# Reworking a helical minibinder against YraA

The target is the putative cysteine protease YraA: MPKRIMILATDGFEQSELEKPKANLESAGFETVVVSMEDGSITGWDENDWGSDVNVDLTLDEAEAQEFDALLLPGGQINPDILRMQDKAVQLVRDFNDQGKPIAAICHAPWMLVEADIVKGRTVTSWPSLRKDLANAGGNVVDQEVAQDGNLITSRNPDDIPAFSEALIEAVEKVEIPELA

The starting binder has 64 residues: QEEEEEEEEELDELIAYYFQQMMYYYAQADNSDGEDREEYREIAFQYFEEAREHKRRKRRRRRQ

Predicted structure:
Amino acid sequence: MPKRIMILATDGFEQSELEKPKANLESAGFETVVVSMEDGSITGWDENDWGSDVNVDLTLDEAEAQEFDALLLPGGQINPDILRMQDKAVQLVRDFNDQGKPIAAICHAPWMLVEADIVKGRTVTSWPSLRKDLANAGGNVVDQEVAQDGNLITSRNPDDIPAFSEALIEAVEKVEIPELA
Amino acid sequence: QEEEEEEEEELDELIAYYFQQMMYYYAQADNSDGEDREEYREIAFQYFEEAREHKRRKRRRRRQ
Repeated sequence: MPKRIMILATDGFEQSELEKPKANLESAGFETVVVSMEDGSITGWDENDWGSDVNVDLTLDEAEAQEFDALLLPGGQINPDILRMQDKAVQLVRDFNDQGKPIAAICHAPWMLVEADIVKGRTVTSWPSLRKDLANAGGNVVDQEVAQDGNLITSRNPDDIPAFSEALIEAVEKVEIPELA
Repeated sequence: QEEEEEEEEELDELIAYYFQQMMYYYAQADNSDGEDREEYREIAFQYFEEAREHKRRKRRRRRQ
């Protein structure tokens, strides 16, 4: 059975930071599941204008971390700013972390890690404007293409997507499949 | 059928309008602080909910 990756996002997500890693994960043989607050679709942001809709596969009310092998959090400034106000979204992040599963967050998505209170003492990166937020939450903030600290994988912007995707794919490949474990 | 297509196009235009208003006020909040920032954020999030409501209307029409 293919490993399953939760992609948690809402409207205002950065188009490339959802679609490109999603395609990369699928090319690696993984199943991706887009999770959002409501069924239907979510609309991305593509630089200076809105981009394309992405269909929602599962709602937050239906989603449980135990049914997935990893979590992908695309950026876009509005997207994680809305999601961090959703108790279930924040609890999902905590649940993935508690289970030791890979969590990959890019751009502004590390706001979700701050809200989940899981960055203390950990090496992380983000979009520049979030770096003080991460530091105030106790993170060891770096300016790197990819920062990996245990199960946390963080990156800064769309230029980092290839390295970001590669790090996530490698982490997911190491996750034990329950039926084999 | 032609009337249904015009209504869906109108909904798409409203969704686009509300999304643009949301982005505008969200950017105004980024350029503000204190109570002005909070007010702009609240306005932006109200437009977000309007866009979501019109997406819900669009879904309901497709099911009918």

The site on YraA combines a hydrophobic stretch (Trp45, Trp50, Ile78, Ile82, Met85) with an acidic patch (Asp11, Glu38, Asp39). The binder's first helix covers the tryptophans and Ile78, while its second runs from Ile82 and Met85 to the acids. Every structure and binding effect described here is computed, not measured.

Each step makes substitutions in the binder, working from the best design so far and compared against it.

## What comes of tyrosine 26 to arginine, phenylalanine 45 to aspartate, lysine 55 to arginine and arginine 56 to glutamate?

The predicted effect is strongly negative, and the binder has no reliable placement. Its Phe45 had covered the target's Ile82 and Met85, and its Arg56 had paired with the target's Glu38. Acids probably suit neither spot, though no substitution can be blamed individually.

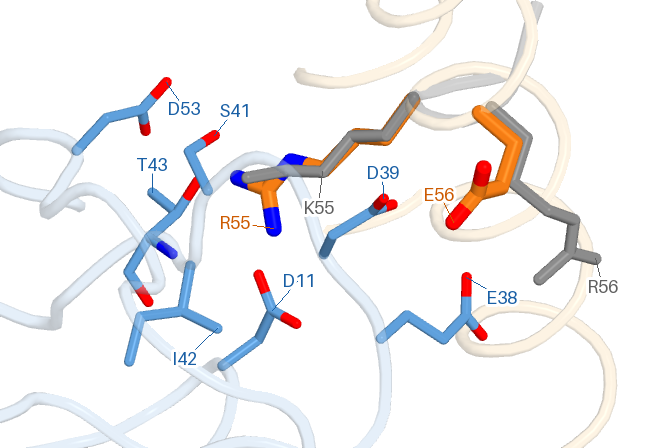
Lysine 55 to arginine and arginine 56 to glutamate, overlaid on the earlier pose near target Asp11 and Glu38, with old side chains gray, new ones orange and target residues blue. Throughout, dashed lines are the polar contacts of just the one model drawn; the text counts only contacts that most of the models share.

## How about isoleucine 15 to arginine, methionine 23 to glycine, arginine 52 to glutamine and arginine 59 to methionine?

This variant badly underperforms in silico, yielding no trustworthy complex. Glycine removes a side chain that lay against the target's Trp45 and Ile78, and the departing arginines had formed salt bridges to the acidic patch. Either loss could matter.

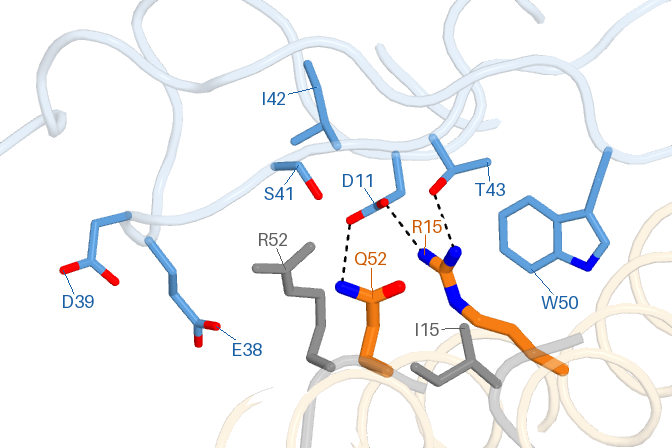
Arginine 52 to glutamine and isoleucine 15 to arginine, with target Asp11, Glu38 and Trp50.

## What follows from tyrosine 26 to phenylalanine and arginine 41 to tyrosine?

The pair is expected to reduce affinity sharply, and the pose becomes uncertain. Both original residues engaged the target's Asp81, tyrosine by a hydrogen bond and arginine by a salt bridge. The substitutions remove the groups responsible.

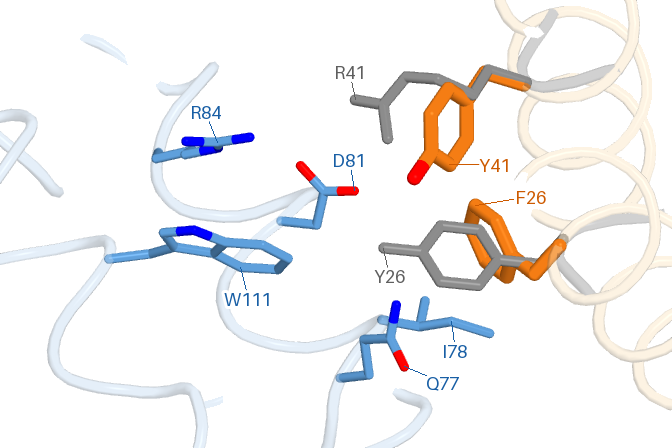
Tyrosine 26 to phenylalanine and arginine 41 to tyrosine, overlaid on the earlier pose near target Asp81 and Arg84.

## What does phenylalanine 19 to valine do?

It is predicted to impair binding severely, leaving no dependable pose. This first-helix ring had rested against the target's Gly12, Trp45 and Trp50. Valine is also hydrophobic, but probably too short to fill that space.

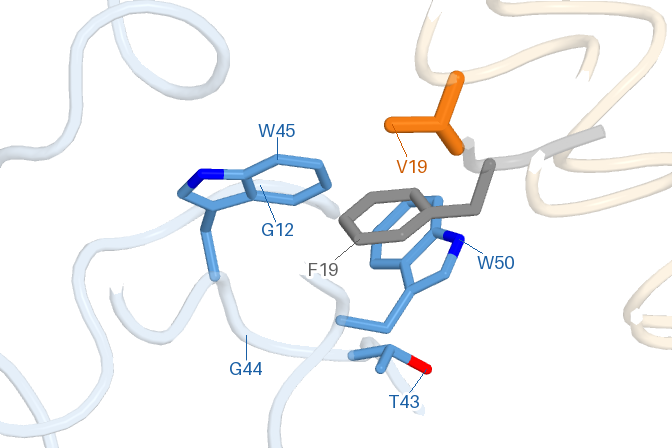
Phenylalanine 19 to valine, with target Gly12, Trp45 and Trp50.

## How do isoleucine 15 to tyrosine and lysine 55 to isoleucine fare?

The result is far inferior by the score and cannot be placed reliably. The binder's Ile15 only grazed the target's Trp50, but its Lys55 made a salt bridge to target Asp11 and hydrogen bonds to Ser41 and Thr43. An isoleucine side chain offers neither interaction.

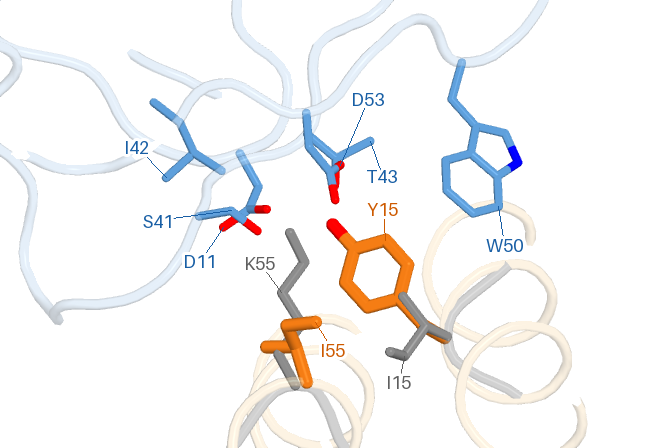
Lysine 55 to isoleucine and isoleucine 15 to tyrosine, overlaid on the earlier pose near target Asp11 and Trp50.

## What about aspartate 12 to isoleucine and lysine 55 to glutamine?

Predicted affinity falls steeply, with no clear binding pose. The binder's Asp12 had no lasting contact, so suspicion falls on losing the lysine. Glutamine can still form hydrogen bonds, which hints that the charge matters.

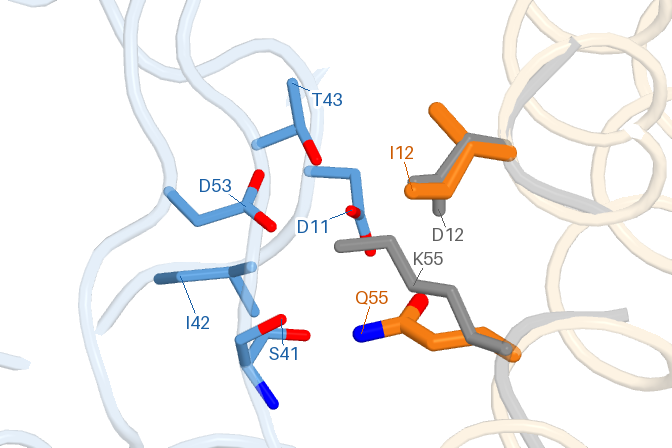
Lysine 55 to glutamine and aspartate 12 to isoleucine, overlaid on the earlier pose near target Asp11 and Ser41.

## What does tyrosine 26 to phenylalanine do alone?

It underperforms by a wide margin in silico, and the placement is unreliable. The tyrosine lay against the target's Gln77, Ile78 and Asp81, hydrogen bonding to the last. Keeping a bulky ring beside that acid without the hydroxyl may be costly.

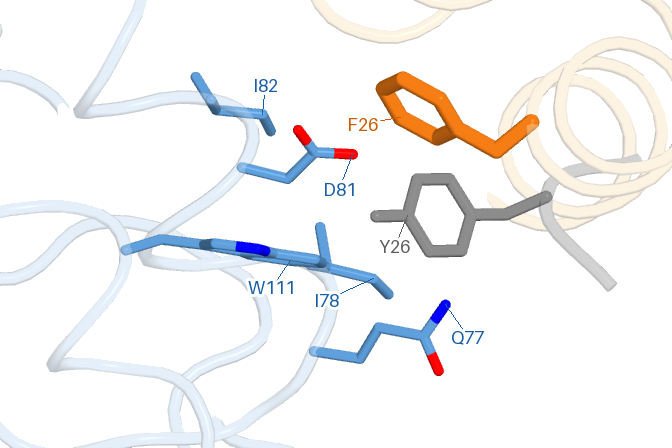
Tyrosine 26 to phenylalanine, with target Gln77, Ile78 and Asp81.

## How does aspartate 30 to glutamate fare?

It is expected to enhance affinity, and the variant replaces the start as the best design so far. Either acid forms a hydrogen bond from the first helix to the target's Gln77. Glutamate's extra reach may ease the geometry, but the contacts show no difference.

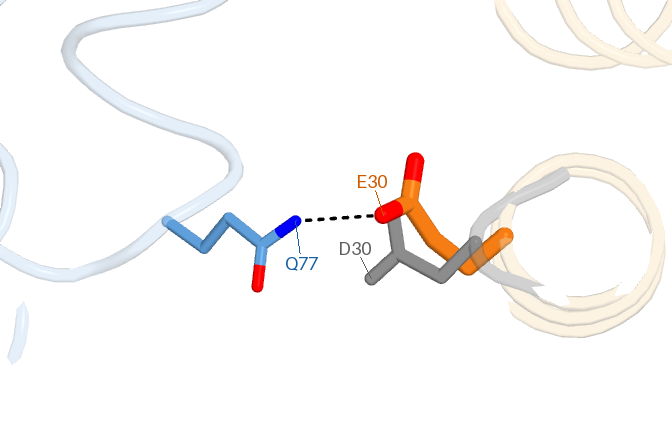
Aspartate 30 to glutamate, with target Gln77.

## What follows from methionine 22 to tyrosine, methionine 23 to glutamine, tyrosine 26 to leucine and phenylalanine 48 to arginine?

Together they are predicted to impair binding greatly, and no credible complex emerges. The methionines had covered the target's Trp45, Trp50 and Ile78, and the phenylalanine its Asp11, Met37 and Ile82. More polar replacements plausibly suit this largely greasy surface poorly.

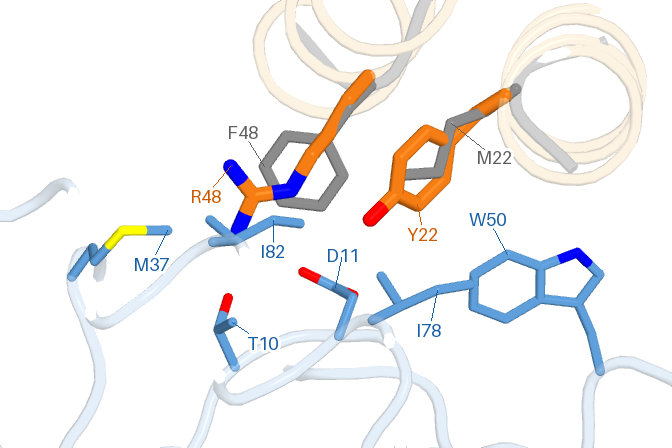
Phenylalanine 48 to arginine and methionine 22 to tyrosine, overlaid on the earlier pose near target Met37, Trp50 and Ile82.

## How about tyrosine 26 to phenylalanine and arginine 59 to glutamine?

This step is far inferior by the score, with an unresolved pose. The binder's Arg59 had touched the target's Asp39 and Gly40, but its role is obscured because the phenylalanine substitution was already damaging alone.

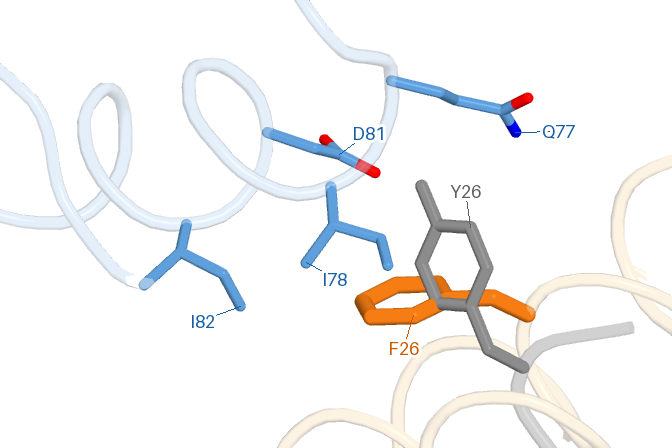
Tyrosine 26 to phenylalanine, with target Gln77, Asp81 and Ile82.

## What comes of glutamate 2 to serine and alanine 16 to lysine?

The predicted effect is positive, and both substitutions are carried forward. Binder position 2 lies in a loop and position 16 in the first helix. Neither touches the target steadily just before or after this step, so contacts do not explain the gain.

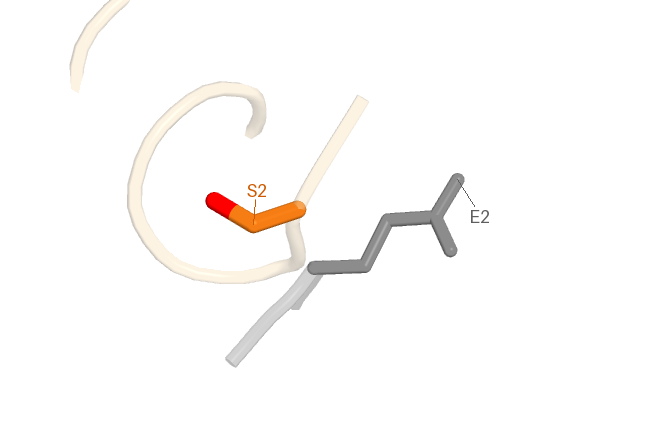
Glutamate 2 to serine, with the old binder overlaid on the new pose and no target residue close enough to draw.

## What about methionine 23 to leucine, tyrosine 26 to tryptophan, arginine 41 to lysine and arginine 59 to isoleucine?

These are expected to reduce affinity markedly, leaving the pose in doubt. The first three keep their chemical class but change shape beside the target's Trp45 and Asp81. The last removes salt bridges to its Glu38 and Asp39. Shape, charge or both could be responsible.

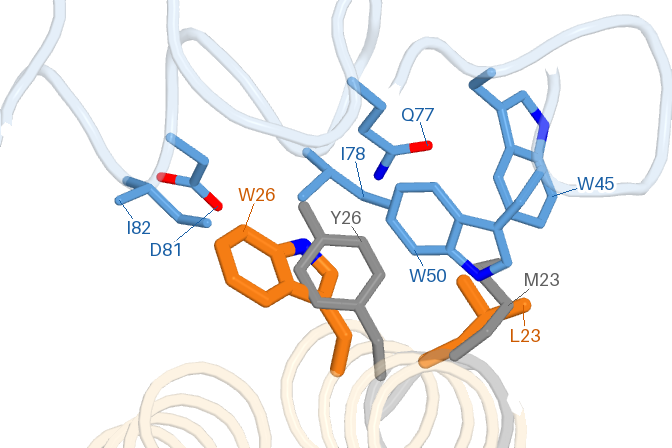
Tyrosine 26 to tryptophan and methionine 23 to leucine, with target Trp45, Ile78 and Asp81.

## How do tyrosine 26 to alanine and alanine 27 to glutamine fare?

The pair underperforms in silico. Alanine still touches the target's Ile78 but gives up Gln77 and Asp81, while the new glutamine only brushes the surface. The binder's Glu30 shifts its hydrogen bonding from target Gln77 to His108 and Ser129, apparently without making up the loss.

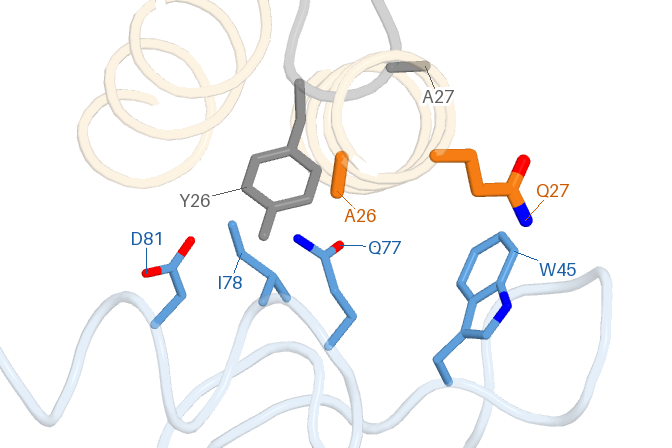
Tyrosine 26 to alanine and alanine 27 to glutamine, with target Trp45, Gln77 and Ile78.

## What do arginine 41 to tyrosine and arginine 56 to glutamate do?

Their predicted effect is heavily negative, with no convincing placement. These second-helix arginines had paired with the target's Asp81 and Glu38, respectively. Both positive charges disappear, and the new glutamate probably adds repulsion.

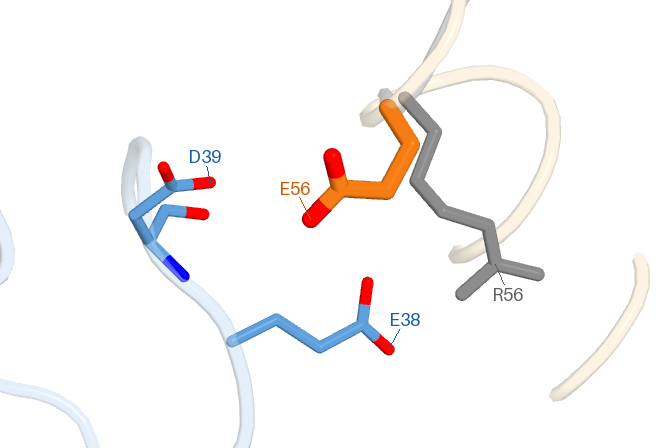
Arginine 56 to glutamate, overlaid on the earlier pose near target Glu38 and Asp39.

## What comes of glutamine 20 to leucine?

Predicted binding is essentially unchanged, so the substitution is not kept. Glutamine skimmed the target's Trp50, whereas leucine leans on its Trp45. The binder's Lys16 and Phe19 gain packing, but Phe19 loses a backbone hydrogen bond to target Trp50, perhaps an even trade.

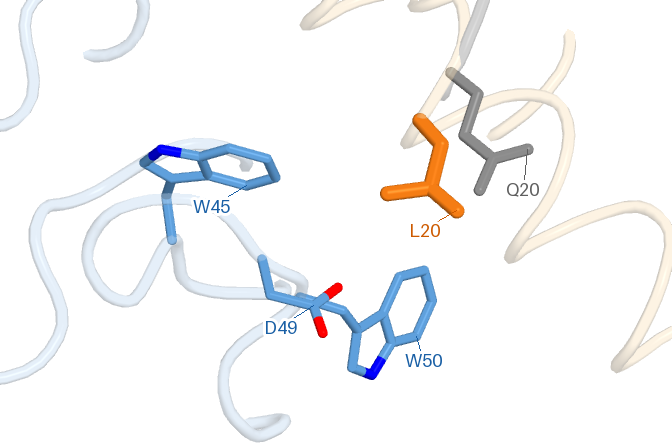
Glutamine 20 to leucine, with target Trp45, Asp49 and Trp50.

## How does arginine 52 to glutamine fare alone?

It is predicted to impair binding. Salt bridges to the target's Asp11 and Glu38 give way to a hydrogen bond with Asp11, and the binder's neighboring Lys55 also loses polar contacts. A neutral amide seems unable to sustain this network.

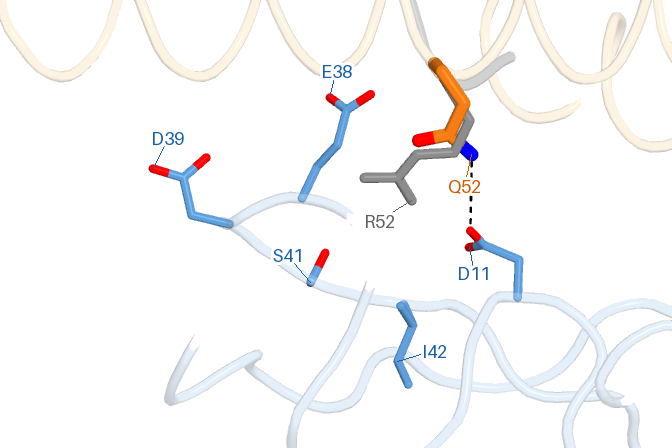
Arginine 52 to glutamine, with target Asp11, Glu38 and Ser41.

## What follows from glutamine 20 to leucine, tyrosine 26 to alanine, glutamate 50 to leucine and alanine 51 to leucine?

The combination outperforms the best design so far in silico, and all four are kept. The binder's Leu51 reaches the target's Asp11, where alanine made no steady contact. Binder Ala26 touches target Ile78 and makes a backbone hydrogen bond to Gln77. The binder's Leu20 makes only glancing contact and its Leu50 nothing lasting, while its Phe19 settles against target Gly12 and Trp45.

No single substitution earns the credit: leucine at position 20 was neutral alone, and alanine at 26 belonged to an unfavorable pair.

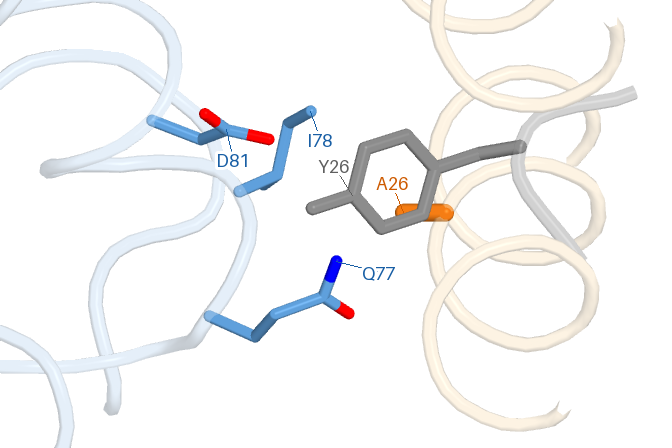
Tyrosine 26 to alanine, with target Gln77, Ile78 and Asp81.

## What YraA wants from a binder

That last variant is the best overall, far superior to the start by the score, with a confidently modelled interface: QSEEEEEEEELDELIKYYFLQMMYYAAQAENSDGEDREEYREIAFQYFELLREHKRRKRRRRRQ

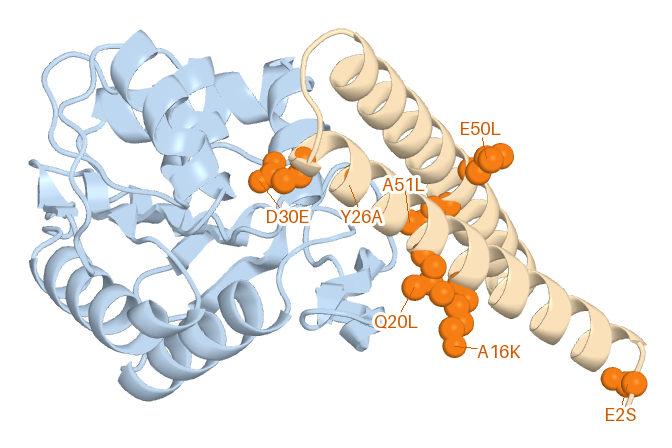
The final complex, with the target pale blue, the binder pale orange and side chains that differ from the start as orange spheres.

The predictions favor a hydrophobic face with a positively charged flank. On the first helix, a large ring at position 19 covers the target's tryptophans, while methionines 22 and 23 meet its Ile78. Glutamate is preferred to aspartate at 30, where it ends up hydrogen bonding to target His108 and Ser129. On the second helix, phenylalanines 45 and 48 cover the surface around target Ile82.

The binder's Arg41 pairs with the target's Asp81, and the binder's Arg52, Lys55, Arg56, Arg59 and Arg63 line the acidic patch, although only Arg52 is tested alone. Binder position 26 depends on context: tyrosine serves, as does alanine in the final combination, but phenylalanine fares poorly.

The predictions argue against shrinking the ring at 19, putting polar groups into the hydrophobic face, and neutralizing or reversing the positive charges opposite YraA's acids.